# Nanobody substitutions against a Vibrio DUF3081 family protein

The surface this nanobody covers on its target, a DUF3081 family protein from Vibrio, combines one face of a helix with nearby strands and loops. It offers aromatic and aliphatic side chains alongside polar and acidic ones. Every structure and binding outcome here is computed rather than measured.

Target sequence: MSYKIDPNDIQHTYDLVMSRGIPTEHGRVLDGVEARVDCGDYEVYLRGYGAQVKMRGHNSYHVDYAEQALRDDFLRRVAAMAK

Starting nanobody: QVQLQESGGGLVQAGDSLRLSCAASGRTLGLLTAGWFRQAPGKEREFVAGISLLFGNTHYADFVKGRFTISRDNVKNTVYLQMNSLKPEDTAVYYCAARQLLKISTAPEEYAYWGQGTQVTVSS

Modelled complex:
């Protein structure tokens, strides 16, 4: 059963990484999680550990991943960072 | 690096409407939230309205009570404040502000970029 992350946690972690992270070429990184803005369609996302989550709207998201275990581990990490 | 310029202020009578504009220029990529604040003489700068430039969701101070509407035009890099049913109590300098974070904050110290302000004066 796939882990279901609270969309608010994605947003909180994005802001945390952007506030406290180290600059990267396209955003900032904190604890292996990179926050980025895609300049094309104003897409914002978090990526790391073999997965990424893109925010599609205020309460919706899409996850890309290499395998299910990496997806769930990444999303749990994103949720934990939001606390 | 980012400049914000407000326009549309002026002197109006109670009950009138005004539309304020805030144009952004420079390195605007990564601006995710914009807001309007106001400051009356002798008072602290206070939050009026905020908008997500990414998702379009909004937040309003309680005193707005449906009278003001914030909106955006991402093609023009411009944010608007439509102010209806203006009261003398709305007299203030109105400031546009922007930040590179997703949360719409009501705290002025959380905004990195500010305009110079535009005076709105509402006479009775």
């Amino acid at each position: 059963m796939s882990y279901k992350i609270d969309p608010n946690d994605i947003q909180h972690t994005y802001d945390l990484v952007m506030s406290r992270g180290i600059p990267t070429e396209h955003g900032r990184v904190l604890d292996g999680v990179e926050a980025r803005v895609d300049c094309g369609d104003y897409e914002v996302y978090l990526r790391g550990y073999g997965a990424q989550v893109k925010m599609r709207g205020h309460n919706s998201y899409h996850v890309d991943y290499a395998e299910q275990a990496l997806r769930d581990d990444f999303l749990r990490r994103v949720a934990a960072m939001a606390k | 690096q980012v400049q914000l310029q407000e326009s549309g202020g002026g002197l109006v009578q109670a009950g009138d409407s005004l539309r304020l504009s805030c144009a952004a220029s420079g390195r605007t990529l990564g601006l995710l939230t914009a807001g309007w604040f106001r400051q009356a003489p002798g008072k602290e700068r206070e939050f009026v309205a905020g908008i997500s430039l990414l998702f379009g969701n909004t937040h309003y101070a309680d005193f707005v009570k449906g009278r003001f509407t914030i909106s955006r035009d991402n093609v023009k890099n411009t944010v608007y404040l439509q102010m209806n049913s203006l009261k003398p109590e709305d007299t203030a300098v109105y400031y546009c502000a922007a930040r590179q974070l997703l949360k719409i904050s009501t705290a002025p110290e959380e905004y990195a970029y500010w305009g110079q302000g535009t005076q709105v004066t509402v006479s009775s």

Numbering runs sequentially along each chain, without an antibody scheme. Each mutant is compared with the parent, the best design so far.

## L102H

In the binder's CDR3, L102 rests against target Q11, Y14 and M55, and its backbone hydrogen-bonds to target D15. Should we expect L102H to improve binding?

No, expect a decline. The mutant cannot be placed reliably on the target. A flat, polar imidazole probably fits this partly hydrophobic site less well than leucine.

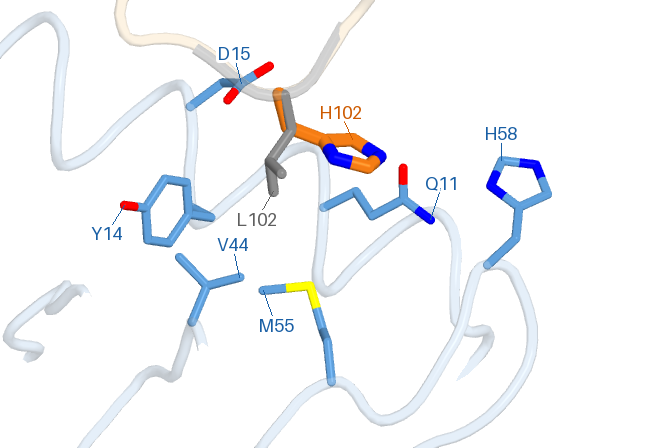
L102H overlaid on the parent's pose near target Q11, Y14, D15 and M55, with the old side chain gray, the new one orange and target residues blue. The close-ups each come from a single predicted structure, whose polar contacts are dashed; the discussion ignores those that don't recur across predictions.

## L32E

The binder's L32, in CDR1, lies against target Y14. Does the L32E mutant bind better than the parent?

No, predicted binding declines, and no dependable pose emerges. Covering a tyrosine ring with a carboxylate likely costs hydration and offers little in return.

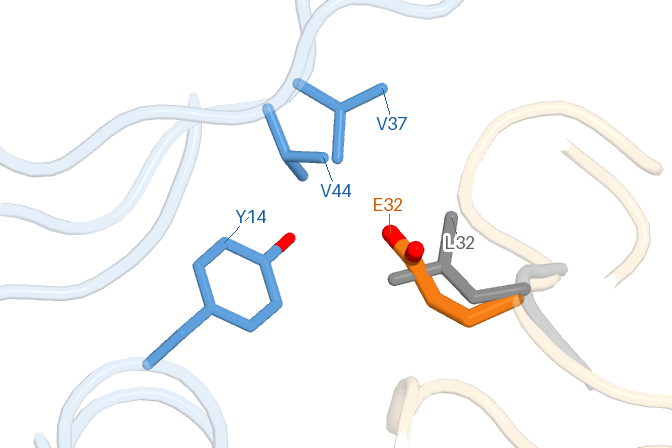
L32E overlaid on the parent's pose, near target Y14, V37 and V44.

## L54I and K103R

The binder's L54, in CDR2, touches target Y42 and V44, while K103, in CDR3, makes a backbone hydrogen bond to target D15. Gain, loss or no change from L54I with K103R?

A large predicted gain, and this mutant becomes the parent. I54 meets target Y42 and E43. R103 keeps the backbone bond and now lies along target Q11, H12 and D15. Binder F55 adds target V44 and R56, while binder L102 trades target M55 for V44. Arginine's broad guanidinium may cover the helix better, and isoleucine may reseat CDR2, but this mutant cannot apportion the credit.

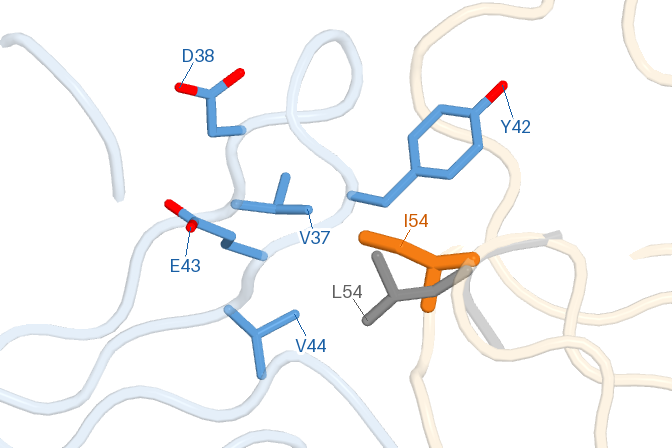
L54I beside target Y42, E43 and V44.

## T33A

The binder's T33, in CDR1, has no lasting contact with the target. How does T33A affect affinity?

Predicted affinity increases, and T33A joins the parent. Alanine makes no steady contact either, so contacts do not explain the gain. A smaller side chain might let the surrounding loops settle differently.

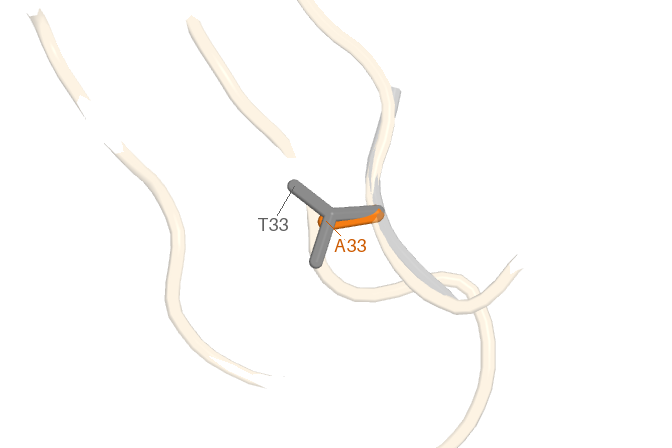
T33A, with no target residue close enough to show.

## F55Y

The binder's F55, in CDR2, nestles among target V44, M55, R56, G57 and H58. Does F55Y strengthen the hold?

No, modelled binding gets much weaker. The tyrosine retains only target G57 and H58, and binder L32 shifts from target Y14 to Y42. The added hydroxyl probably needs more room, or a more polar setting, than this site provides.

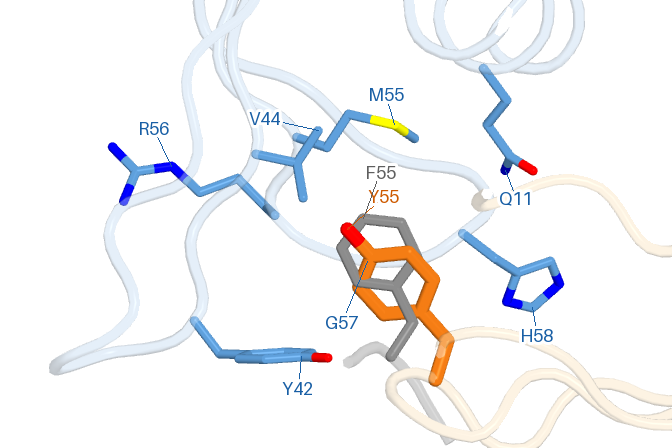
F55Y among target V44, M55, R56, G57 and H58.

## L101D

The binder's L101, in CDR3, leans on target D15. Is L101D likely to strengthen, weaken or preserve binding?

It weakens binding sharply, by this estimate, leaving no trustworthy pose. Aspartate would put a negative charge beside the target's own aspartate, so repulsion is a plausible cause.

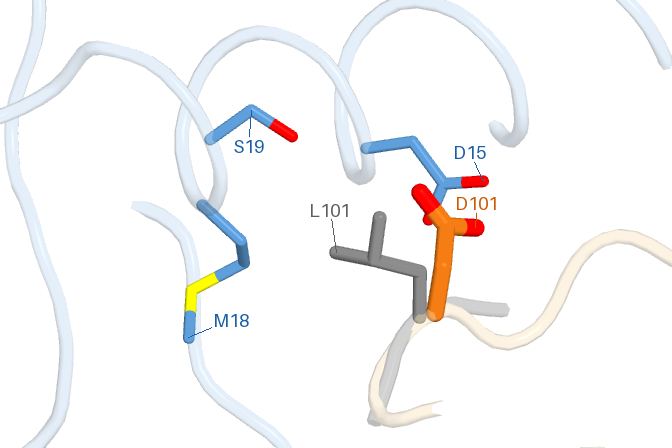
L101D overlaid on the parent's pose, near target D15, M18 and S19.

## I54V

The binder's I54 sits against target Y42. If we introduce I54V, should we expect an improvement?

No, expect a steep decline. Valine still reaches target Y42, but binder L32 loses target Y14 and binder F55 loses target R56. Although valine is just one carbon smaller, that bulk may help position the neighboring contacts.

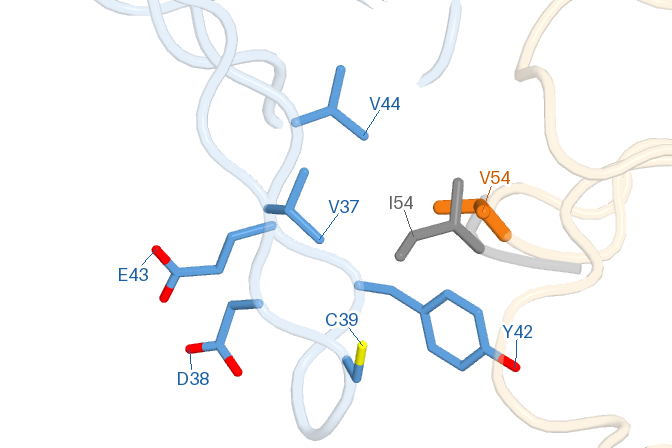
I54V near target V37, Y42 and V44.

## I54V and R103E

Binder I54 touches target Y42. Binder R103 lies along target Q11, H12 and D15, hydrogen-bonding to H12 and, through its backbone, to D15. Does I54V with R103E improve on the parent?

No, predicted binding falls far below it, with no reliable pose. Glutamate could repel target D15, but I54V is already very costly alone, so the effect of the charge reversal remains unknown.

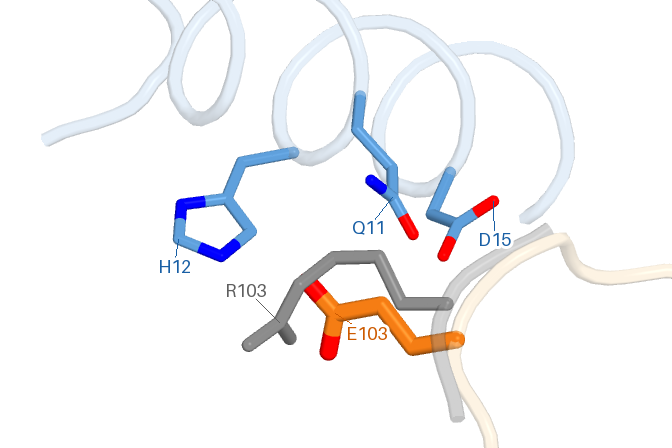
R103E beside target Q11, H12 and D15.

## L32F and I54L

Binder L32 contacts target Y14, and binder I54 contacts target Y42. Gain, loss or no change from L32F with I54L?

A large predicted loss, and the mutant's placement is uncertain. Leucine at 54 was compatible with a pose in the starting design, which casts some suspicion on the bulkier phenylalanine, though either substitution could contribute.

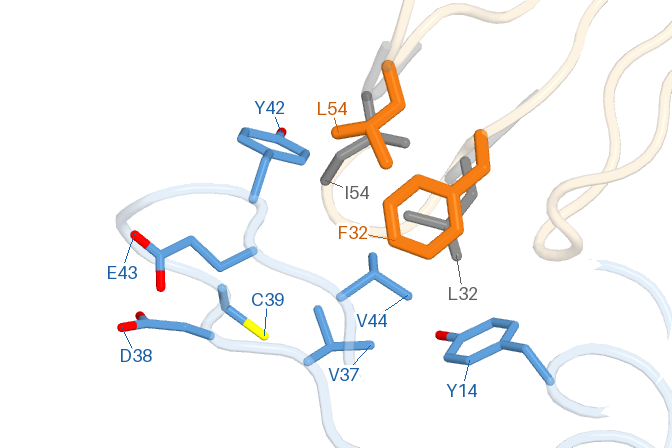
L32F and I54L near target Y14, Y42 and V44.

## R103K

The binder's R103 runs along target Q11, H12 and D15, with hydrogen bonds to H12 and D15. What does R103K do to affinity?

Computed affinity decreases. Lysine keeps only the backbone bond to target D15. Both side chains are positive, so arginine's advantage probably lies in its shape and hydrogen bonding. This suggests that K103R supplied at least part of the earlier gain.

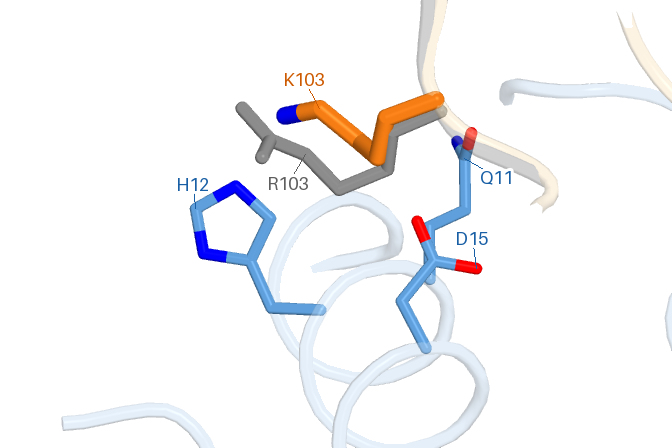
R103K beside target Q11, H12 and D15.

## L29E and L102Y

Binder L29, in CDR1, grazes target C39. Binder L102 touches target Q11, Y14 and V44, with its backbone bonded to D15. Do L29E and L102Y together tighten the grip?

No, predicted binding is much weaker, and no convincing pose is found. Tyrosine may crowd the site that leucine fills, echoing the histidine mutant, but the new charge at 29 could also be responsible.

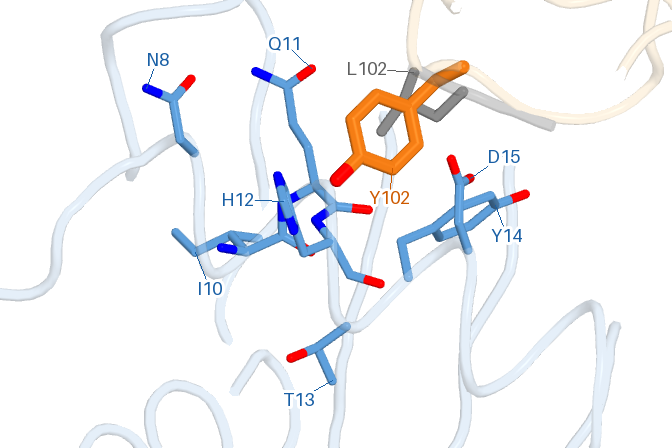
L102Y overlaid on the parent's pose, near target Q11, Y14 and D15.

## L53F

The binder's L53, in CDR2, only brushes target Y42. Would L53F strengthen, weaken or preserve binding?

It weakens binding greatly, by this estimate. Phenylalanine touches target Y42 just as lightly, so the contacts leave the drop unexplained. The larger ring may disturb the loop itself.

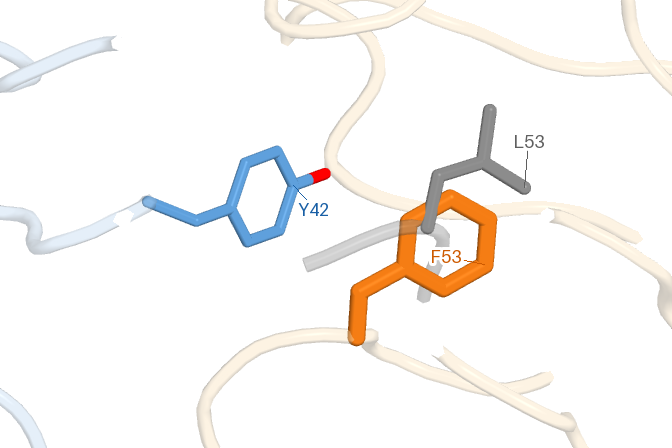
L53F near target Y42.

## F55E and N57S

Binder F55 spans target V44 and M55 through H58, and binder N57, also in CDR2, touches target H58. Should we expect F55E with N57S to help?

No, expect a severe decline, with no credible pose. Replacing a well-packed ring with a charge seems the likelier cause, given the tyrosine result, but serine's share is unknown.

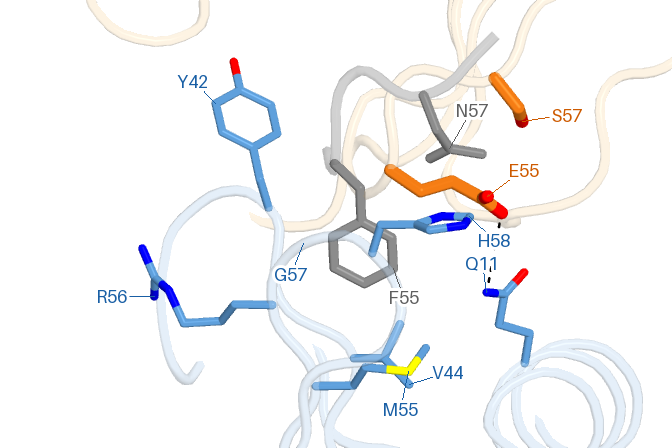
F55E and N57S near target V44, M55, R56, G57 and H58.

## N57M and L102M

Binder N57 meets target H58, and binder L102 meets target Q11, Y14, D15 and V44. Does the mutant carrying N57M and L102M bind better than the parent?

No, modelled binding declines heavily, and the pose is unresolved. Methionine keeps position 102 hydrophobic but lacks leucine's branching, while at 57 it replaces a short polar amide. Either change might spoil the fit.

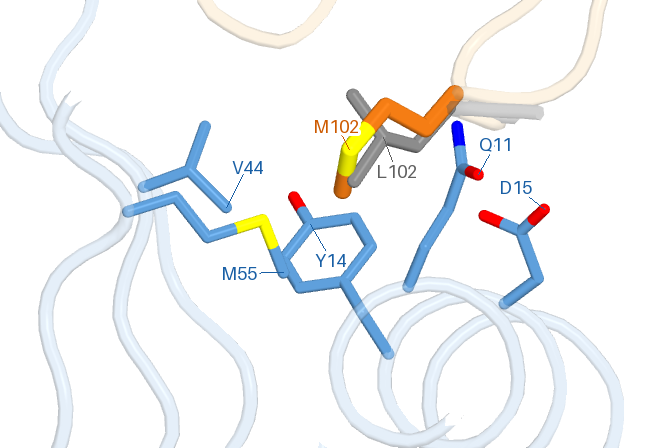
L102M near target Q11, Y14, D15 and V44.

## L102P

The binder's L102 fits against target Q11, Y14 and V44 and bonds to D15 through its backbone. Gain, loss or no change from L102P?

A large predicted loss, without a dependable pose. Proline has no backbone NH to donate and restricts the loop's shape. It probably sacrifices both the hydrogen bond and leucine's snug fit.

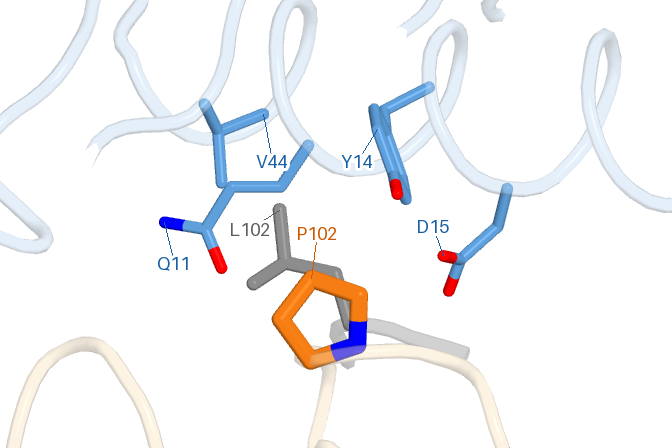
L102P overlaid on the parent's pose, near target Q11, Y14, D15 and V44.

## Q100R

The binder's Q100, in CDR3, makes no persistent target contact. How does Q100R affect affinity?

Predicted affinity increases, and Q100R is carried forward. Arginine also stays out of steady contact, so no direct interaction explains the result. Longer-range attraction to the target's acidic residues is one possibility.

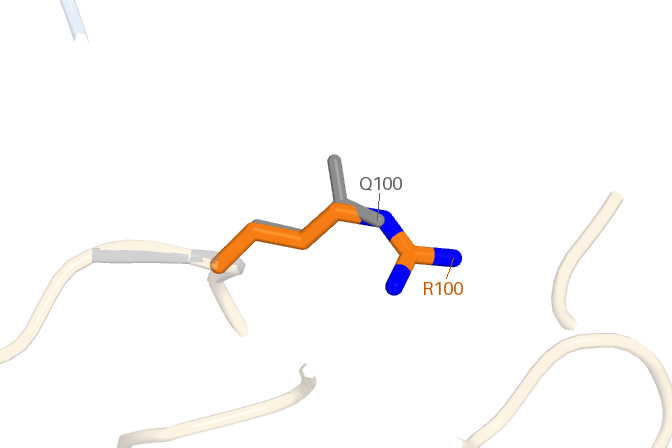
Q100R, with no target residue close enough to show.

## The resulting design

The best design combines T33A, L54I, Q100R and K103R. Its interface is modelled with confidence, and it is predicted to bind far better than the starting nanobody.

Final sequence: QVQLQESGGGLVQAGDSLRLSCAASGRTLGLLAAGWFRQAPGKEREFVAGISLIFGNTHYADFVKGRFTISRDNVKNTVYLQMNSLKPEDTAVYYCAARRLLRISTAPEEYAYWGQGTQVTVSS

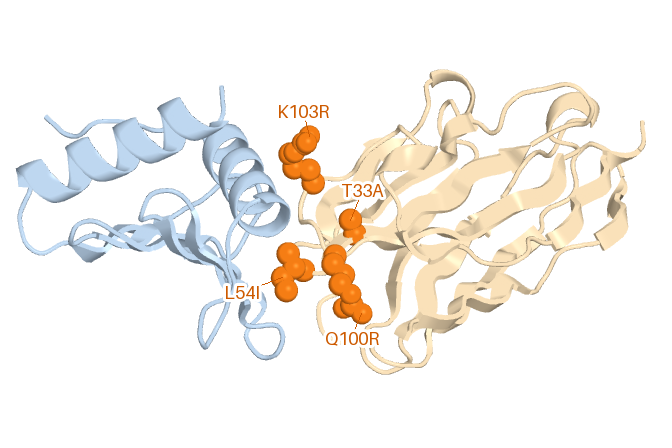
The final complex, with the target pale blue, the binder pale orange and side chains that differ from the start as orange spheres.

## What does this target want from a binder?

Along the target's helix, the predictions favor binder L101, L102 and R103. Leucine at 102 fits against target Q11, Y14 and V44, the backbone at 102 and 103 bonds to target D15, and arginine reaches target H12 where lysine does not.

Over the strands and loops, they favor phenylalanine at binder 55 against target V44 and M55 through H58, and isoleucine at binder 54 against target Y42. Binder L32 covers target Y14. Binder L29 and N57 touch target C39 and H58 respectively, but neither is tested alone. Away from direct contact, alanine at binder 33 and arginine at 100 are favored for reasons that remain unclear.

The predictions argue against acidic side chains at binder 32 and 101, histidine or proline at 102, and phenylalanine at 53. Even close substitutes fare poorly, including tyrosine at 55 and valine at 54, so this surface appears to need precise shape as well as hydrophobic contact.